# Substitutions in an antibody Fv against an SCP2 domain-containing protein

Target, an SCP2 domain-containing protein from Betaproteobacteria (possibly one domain of it): MALPSTLDELFAGMPARLQADKAAGVVSRFHFKLSGEPGGEWTVALDKGQCQVEKGLTGEAKCVVEASGADYLAIERGELRPEVAFMQGKIKLSNLPEMMTLMQAFSRPA

Starting Fv: VH: QITLKESGPTLVKPTQTLTLTCTFSGFSLSTIGVLVSWIRQPPGKALEWLASINGNDLKYNNPSLKSRLTVTKDTSKNQVVLTMTNMDPVDTATYYCARMIKKDDRFLGLDIWGQGTLVTVSS VL: DIQMTQSPSSLSTSVGDRVTITCRASQDISDNLAWYQQKPGKAPKLLIYAADHLQSGVASRFSGSGSGTDFTFTISSLQPEDVATYFCQQYSWLPFTFGQGTKLEIK

Predicted complex (target, then binder):
Amino acid sequence: MALPSTLDELFAGMPARLQADKAAGVVSRFHFKLSGEPGGEWTVALDKGQCQVEKGLTGEAKCVVEASGADYLAIERGELRPEVAFMQGKIKLSNLPEMMTLMQAFSRPA
Amino acid sequence: QITLKESGPTLVKPTQTLTLTCTFSGFSLSTIGVLVSWIRQPPGKALEWLASINGNDLKYNNPSLKSRLTVTKDTSKNQVVLTMTNMDPVDTATYYCARMIKKDDRFLGLDIWGQGTLVTVSS
Amino acid sequence: DIQMTQSPSSLSTSVGDRVTITCRASQDISDNLAWYQQKPGKAPKLLIYAADHLQSGVASRFSGSGSGTDFTFTISSLQPEDVATYFCQQYSWLPFTFGQGTKLEIK
Repeated sequence: MALPSTLDELFAGMPARLQADKAAGVVSRFHFKLSGEPGGEWTVALDKGQCQVEKGLTGEAKCVVEASGADYLAIERGELRPEVAFMQGKIKLSNLPEMMTLMQAFSRPA
Repeated sequence: QITLKESGPTLVKPTQTLTLTCTFSGFSLSTIGVLVSWIRQPPGKALEWLASINGNDLKYNNPSLKSRLTVTKDTSKNQVVLTMTNMDPVDTATYYCARMIKKDDRFLGLDIWGQGTLVTVSS
Repeated sequence: DIQMTQSPSSLSTSVGDRVTITCRASQDISDNLAWYQQKPGKAPKLLIYAADHLQSGVASRFSGSGSGTDFTFTISSLQPEDVATYFCQQYSWLPFTFGQGTKLEIK
């Protein structure tokens, strides 16, 4: 299975990667503000085993994720460890426990 | 009836390595939104967070302790282990493990604590 | 690191009085703020989470408020069993950090 090569592919594929049975009790909303090229803004909402993804920033986020698009794509492709990126300041988060929950709820990109 | 309990040595000598085990019941690290954390409190002083770990092995250590800390888990045994190298008398403290959990749309902070274990570092 | 500054560091007051403790974060932590009670020789007990949510099983005389950087913890009518040290804690950013504590006594 090919890993996502663009941010659009990454976010479009997220609903299929949700571990719905494990995430049945999870409610959260994330704003991704990804700079540079590639870049963009997305909203990811988790609601009790459902995942919705849309371009733009909608609703009130529990966690705002700021990173370069290249760095975030590298994390999701398994090329950059999340804990290393946090320590290097490549990811800035408004709520770390919520981000840890996100990473736990989704399987790795195919 | 959710419990956590710290176990390990109560007296170590300077330079030795401390290993503490947190054994918990009534919840699982495999549940999404659960973290187990280690916190210490020197006598009469503020609490200091040491490390946290979740069921996917995502873990973070307090950078003020650099590479002295290792945290690991055994999800099937409901255990989390803290290893802290090169102990010094200033590390004398009560060591706690505690749970942080997300319910619905909110994290509860550290909602359940172990009773703590006093570790004395002395020659 | 986010510094959590509590005020006052100690407080002595009478049963039935209203108690107010403040906590200031050096950076915006939204509502990711908890309050704990700790009695001598015991582990901390969670009272308030998310700045203003009462933990299950905690008496309704305890409350919290605030968002961003300025937070307040209140005991509406002090009871004898409330003698303890109270701590705030932020859980938005690493390292998670605690206030230095407020020692509450009855005069």

Binder residues are marked HC (heavy chain) or LC (light chain) and numbered sequentially along each chain. Unmarked residues belong to the target.

The site centered on two helical stretches, Pro82–Met87 and Leu96–Ala105, with a nonpolar surface formed by Phe86, Leu96, Pro97 and Met100. CDR-H1 lay near Gln104, CDR-H2 covered Met100, CDR-H3 reached Val27, Lys62 and Glu98, and CDR-L3 followed the loop leading into Leu96. All structures and outcomes here were predicted rather than measured, and real binding may differ.

## Variant 1

HC Tyr60 to Leu with HC Lys102 to Gln was strongly disfavored by the calculation. In CDR-H2, the tyrosine had rested against Glu83, Phe86, Leu96 and Met100. In CDR-H3, the lysine had formed a salt bridge with Glu98 and a hydrogen bond to the Val27 backbone. Losing that charge was a plausible cause, but the variant could not be placed reliably on the target.

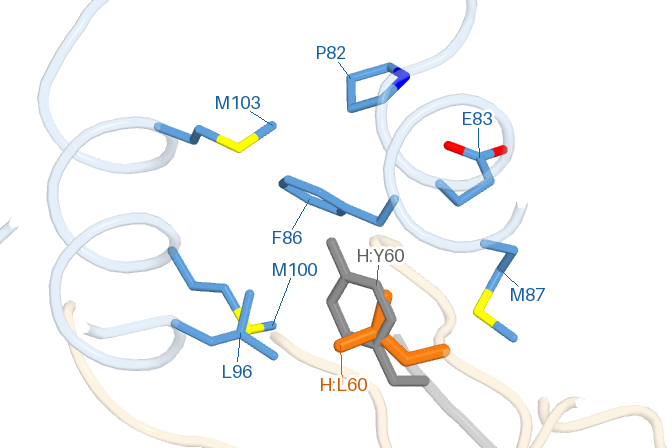
HC Tyr60 to Leu near Phe86, Leu96 and Met100, with the old side chain gray, the new one orange and target residues blue. Dashes in these pictures mark polar contacts in a single prediction; the text counts only contacts that most of the models share.

## Variant 2

HC Leu58 to Ile with HC Arg106 to Thr made little difference. Isoleucine kept the CDR-H2 contacts with Met100 and Met103. Threonine removed a positive charge near Lys62, but any relief may have been offset by the loss of the backbone hydrogen bond between HC Asp104 and Val27.

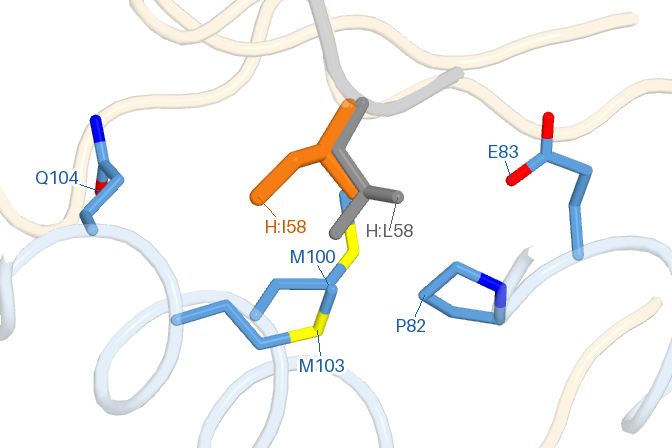
HC Leu58 to Ile beside Met100 and Met103.

## Variant 3

HC Lys102 to Arg with LC Leu94 to Phe was favored by the calculation and became the current lead. Arginine preserved the Glu98 salt bridge, the Val27 hydrogen bond and the Thr101 contact, while phenylalanine in CDR-L3 stayed against Leu96. HC Ile32 gained Thr101, although CDR-H3 lost other contacts with Val27 and Glu98. Arginine's broad charged group may have bridged its partners better, or the ring may have buried more surface. The two effects were not separated.

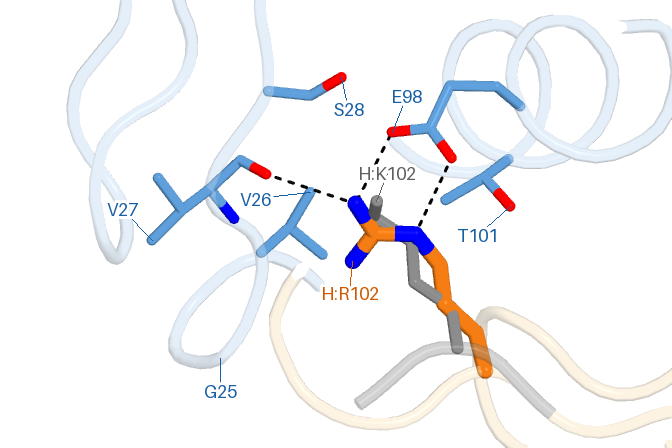
HC Lys102 to Arg among Val27, Glu98 and Thr101.

## Variant 4

HC Ser30 to Gly with LC Ser92 to Pro came out level with the current lead. The CDR-H1 serine had only grazed the target. In CDR-L3, proline traded a hydrogen bond to Ser94 for packing against Asn95 and kept the backbone bond with Leu96, suggesting that the hydroxyl was dispensable.

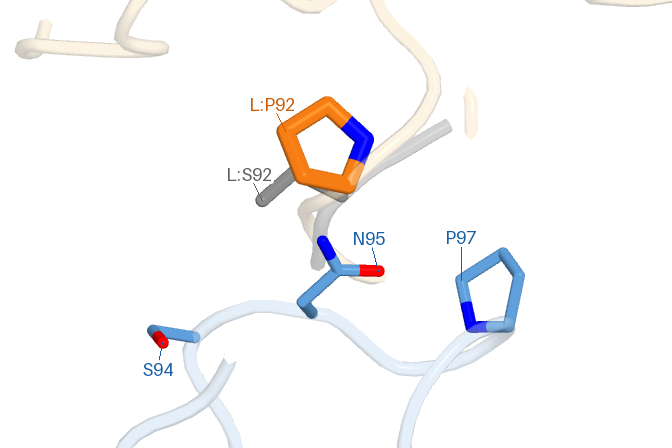
LC Ser92 to Pro beside Ser94, Asn95 and Pro97.

## Variant 5

With HC Ile32 to Pro and HC Arg102 to Gln, the design was heavily disfavored. The Fv adopted a different pose. CDR-H1 lost the isoleucine's contacts with Lys22, Val26, Thr101, Gln104 and Ala105, and the glutamine bonded to Gln88 instead of Val27 and Glu98. Removing the arginine may have released an anchor, though proline could have contributed.

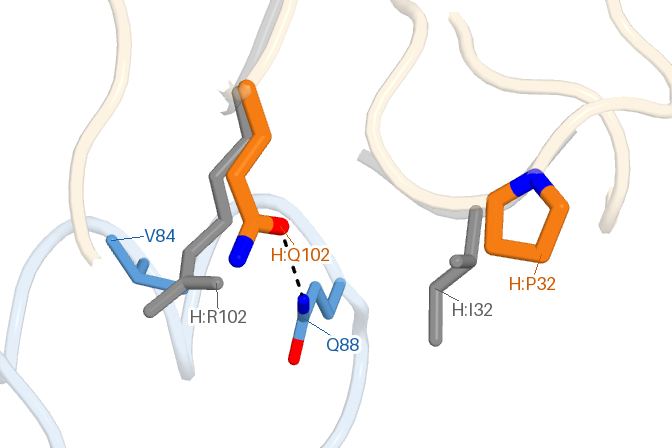
HC Arg102 to Gln and HC Ile32 to Pro, with the old binder laid onto the new pose and Val84 and Gln88 drawn.

## Variant 6

HC Leu35 to Ile with HC Tyr60 to Phe was favored, and both substitutions joined the current lead. In CDR-H1, isoleucine reached Pro97 as well as Met100. Phenylalanine retained the tyrosine's contacts with Glu83, Phe86, Leu96 and Met100. Different branching and a ring without a hydroxyl could each have suited this largely nonpolar patch, even as HC Ile32 lost Val26 and Thr101.

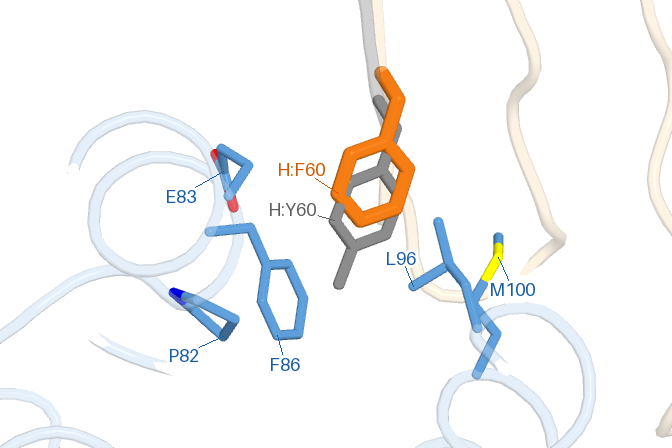
HC Tyr60 to Phe among Glu83, Phe86, Leu96 and Met100.

## Variant 7

HC Ile35 to Gly with HC Arg102 to Gln was disfavored by a wide margin. No dependable pose emerged. Glycine removed the side chain that had met Pro97 and Met100, and glutamine removed the charge facing Glu98, so either loss could have mattered.

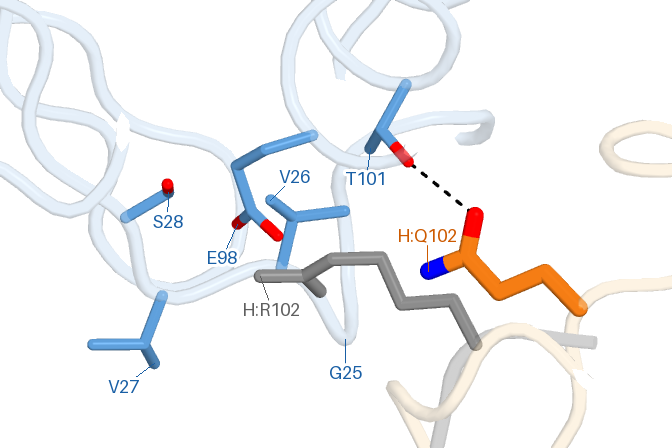
HC Arg102 to Gln with Val27, Glu98 and Thr101.

## Variant 8

HC Asp105 to Glu with LC Tyr91 to Thr was neither favored nor disfavored. The longer acid in CDR-H3 kept the salt bridge and backbone hydrogen bond to Lys62 and also reached Val27. In CDR-L3, threonine merely brushed Pro97, as tyrosine had.

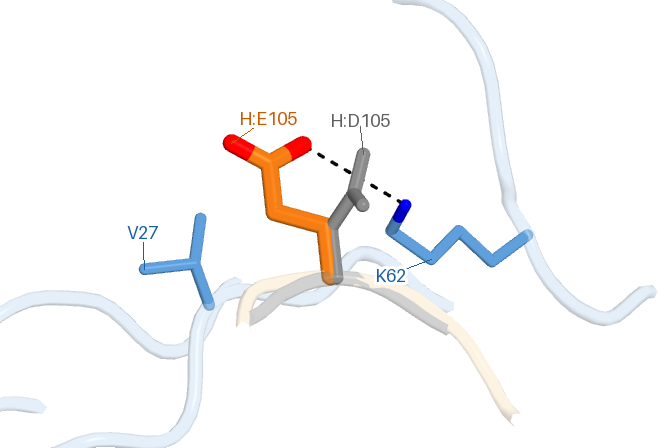
HC Asp105 to Glu beside Val27 and Lys62.

## Variant 9

The adjacent CDR-H2 substitutions HC Asn54 to Thr and HC Gly55 to Tyr were strongly disfavored. Threonine kept Gln104 but lost Met100, tyrosine reached Lys22, and LC Phe96 lost Pro97. Replacing a flexible glycine with a bulky ring may have shifted the loop and loosened the central packing.

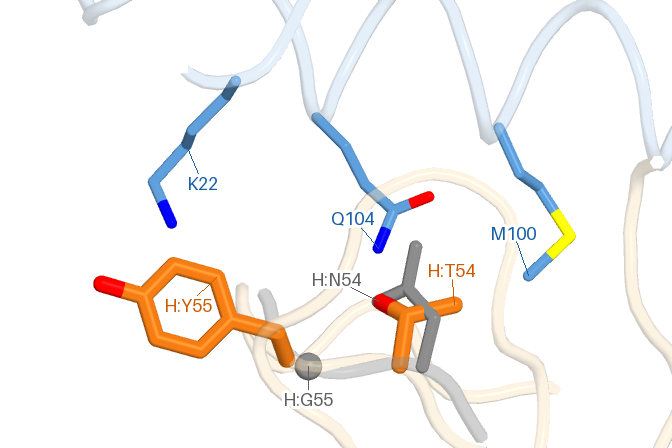
HC Asn54 to Thr and HC Gly55 to Tyr near Lys22, Met100 and Gln104.

## Variant 10

HC Val34 to Thr with HC Arg102 to His was disfavored by the calculation. The CDR-H1 position remained at the fringe of Gln104. Histidine, shorter and mostly neutral, made a hydrogen bond to Glu98 in place of the salt bridge and reached neither Val27 nor Thr101, which probably explained the decline.

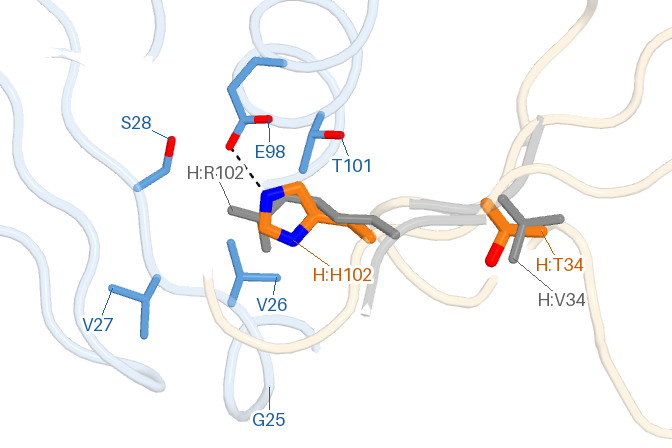
HC Arg102 to His and HC Val34 to Thr with Val27, Glu98 and Thr101.

## Variant 11

Combining HC Ile32 to Trp with HC Phe60 to Ile gave a disfavored variant. Tryptophan lost Ala23 but added Val26 and Thr101, including a hydrogen bond to the latter's backbone. Isoleucine held Phe86 and Leu96 but lost Glu83 and Met100. The added contacts brought no net benefit, and neither substitution could be singled out as the cause.

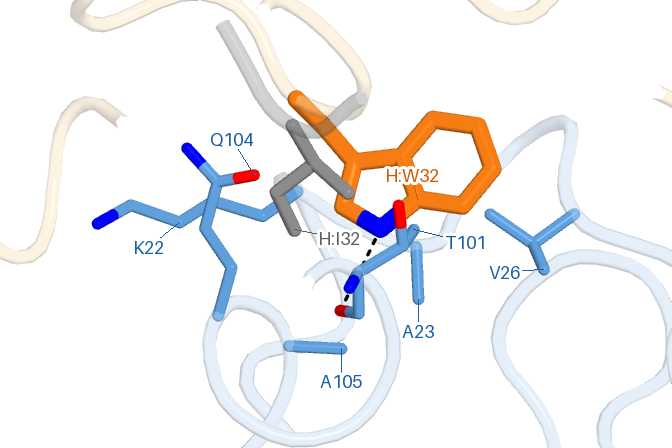
HC Ile32 to Trp among Lys22, Val26, Thr101 and Gln104.

## Variant 12

HC Phe60 to Tyr with HC Phe107 to Glu was disfavored. The restored tyrosine had the same partners as phenylalanine. In CDR-H3, glutamate still touched Pro97 and added a hydrogen bond to Thr101, but an acid on nonpolar surface near Glu98 may have been costly, as may the returning hydroxyl.

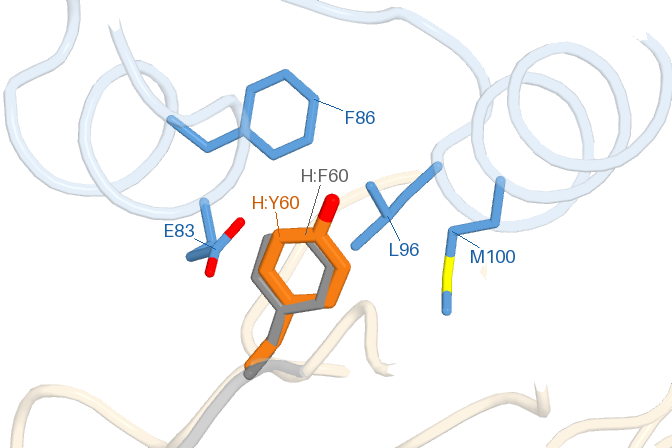
HC Phe60 to Tyr beside Glu83, Phe86, Leu96 and Met100.

## Variant 13

HC Asn56 to Gly with LC Phe94 to Ile left the prediction about unchanged. Glycine gave up most of a CDR-H2 contact with Gln104, and isoleucine kept Met87 and Leu96 but lost Phe86. New contacts, including a salt bridge between HC Asp57 and Arg108, may have compensated.

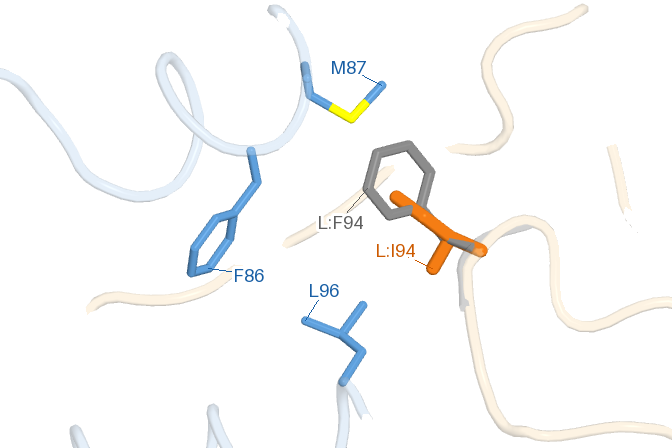
LC Phe94 to Ile beside Phe86, Met87 and Leu96.

## Variant 14

HC Leu108 to Ala with LC Phe94 to Pro was neutral in the calculation. The CDR-H3 position had no lasting target contact in either form. Proline lost Met87 but retained Phe86 and Leu96, again suggesting that a smaller nonpolar residue could serve there.

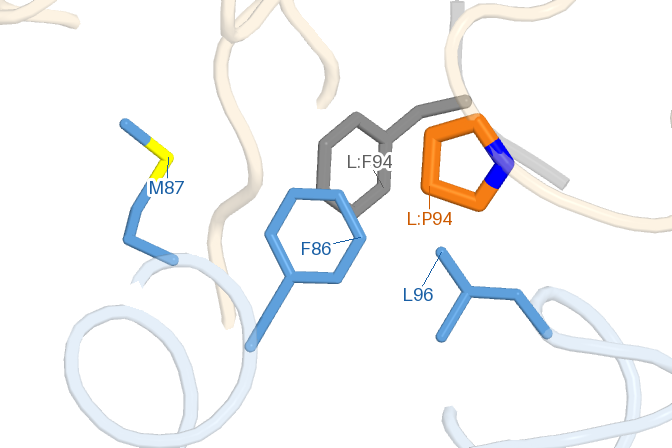
LC Phe94 to Pro near Phe86, Met87 and Leu96.

## Variant 15

HC Thr31 to His with LC Ser92 to Leu was sharply disfavored. The CDR-H1 position only skimmed Gln104 before and after. Leucine lay against Ser94 and Asn95, keeping the Leu96 backbone bond but losing the hydrogen bond to Ser94, while LC Trp93 lost Phe86. Proline had shed the same bond without evident cost, so leucine's bulk was a likelier problem, though histidine was not ruled out.

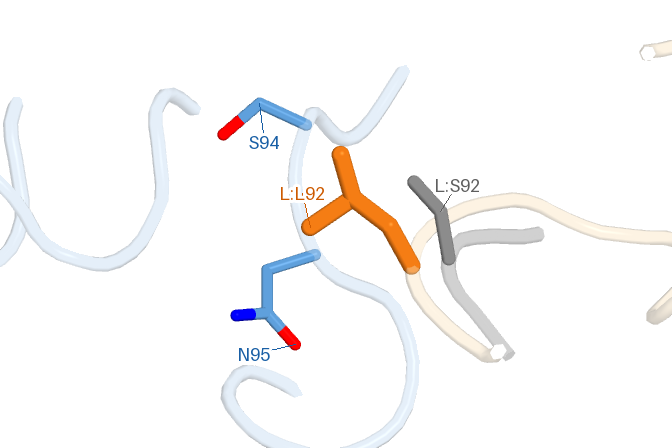
LC Ser92 to Leu beside Ser94 and Asn95.

## Variant 16

HC Ile32 to Pro with HC Phe60 to Leu roughly matched the current lead. Proline retained only Lys22. Leucine lost Glu83 but covered Phe86, Leu96 and Met100, and HC Leu58 gained Phe86. This tolerance pointed to HC Gln102 as the main liability in variants 1 and 5, although their backgrounds differed.

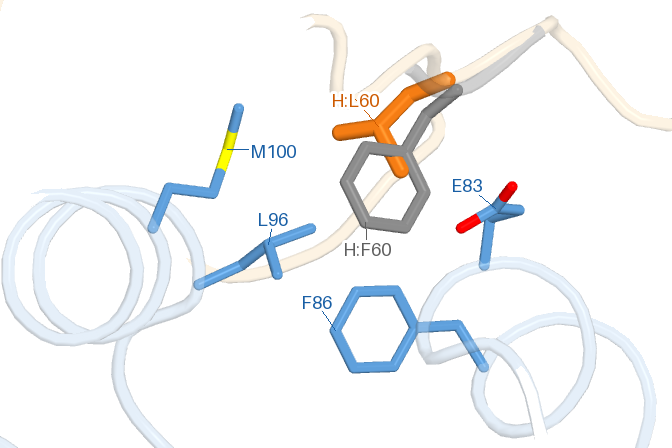
HC Phe60 to Leu among Glu83, Phe86, Leu96 and Met100.

## Variant 17

HC Asn54 to Gly with HC Phe60 to Val produced no clear change. Glycine lost Gln104 and most contact with Met100. Valine held Phe86 and Leu96, with HC Leu58 again reaching Phe86. The tolerance of both smaller residues cast suspicion on the bulky HC Tyr55 in variant 9 and HC Trp32 in variant 11.

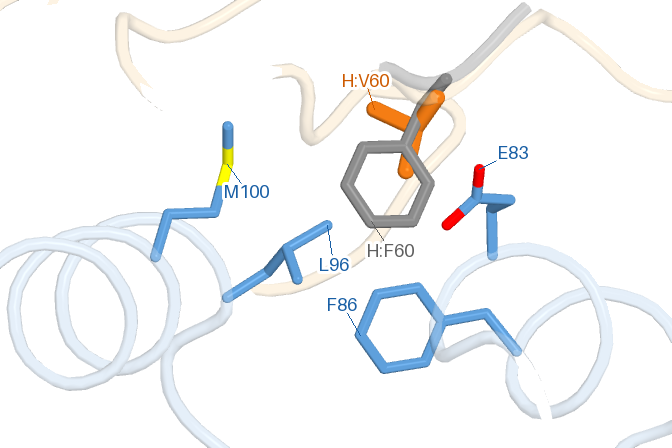
HC Phe60 to Val near Phe86, Leu96 and Met100.

## Variant 18

HC Asn56 to Gly with HC Arg102 to Gln was strongly disfavored by the calculation. Glycine again loosened contact with Gln104. Glutamine made only a hydrogen bond to Glu98, and HC Asp105 lost its salt bridge with Lys62. Since the glycine had been tolerated in variant 13, losing the arginine was the likely cause.

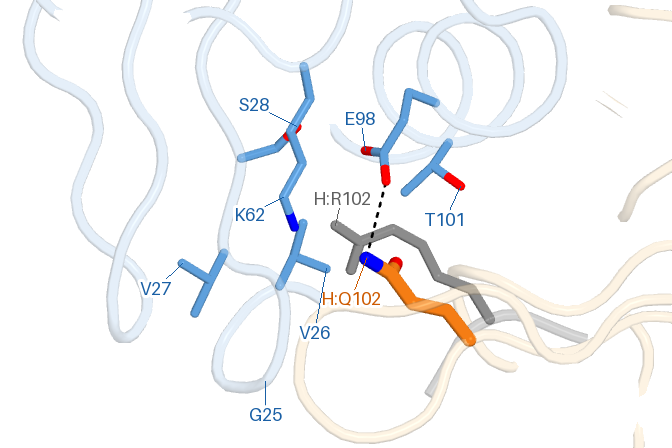
HC Arg102 to Gln with Val27, Lys62, Glu98 and Thr101.

## The final design and what the target wants

The best design was variant 6, which carried HC Leu35 to Ile, HC Tyr60 to Phe, HC Lys102 to Arg and LC Leu94 to Phe. It was strongly favored over the start, and its interface was predicted with confidence.

Final Fv: VH: QITLKESGPTLVKPTQTLTLTCTFSGFSLSTIGVIVSWIRQPPGKALEWLASINGNDLKFNNPSLKSRLTVTKDTSKNQVVLTMTNMDPVDTATYYCARMIRKDDRFLGLDIWGQGTLVTVSS VL: DIQMTQSPSSLSTSVGDRVTITCRASQDISDNLAWYQQKPGKAPKLLIYAADHLQSGVASRFSGSGSGTDFTFTISSLQPEDVATYFCQQYSWFPFTFGQGTKLEIK

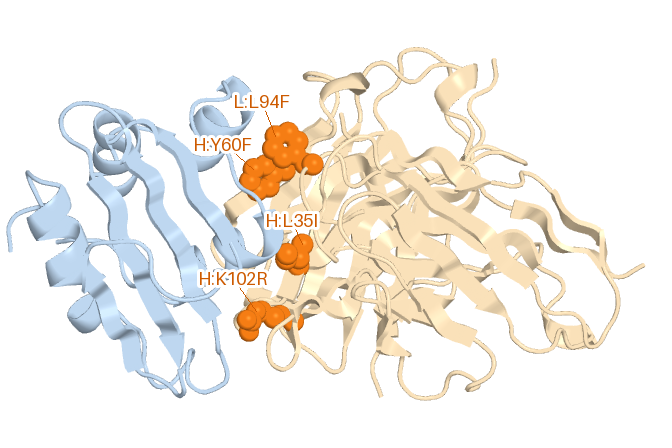
The whole final complex, with the target pale blue, the binder pale orange and side chains that differ from the start as orange spheres.

The predictions most consistently favored a long, positive side chain at HC 102, able to reach both Glu98 and the Val27 backbone. Nearby, either aspartate or glutamate at HC 105 paired with Lys62.

They also favored nonpolar cover over Phe86, Leu96, Pro97 and Met100, supplied by HC Ile35, HC Leu58, HC Phe60 and HC Phe107 together with LC Trp93, LC Phe94 and LC Phe96. Rings appeared optional at HC 60 and LC 94, where smaller nonpolar residues could be tolerated. LC 92, whose backbone bonded to Leu96, appeared best kept compact.

The changes to avoid in these predictions were glutamine or histidine at HC 102 and, less certainly, added bulk at HC 32, HC 55 or LC 92, glycine at HC 35 and an acid at HC 107. Because every variant carried two substitutions, each preference remained an inference.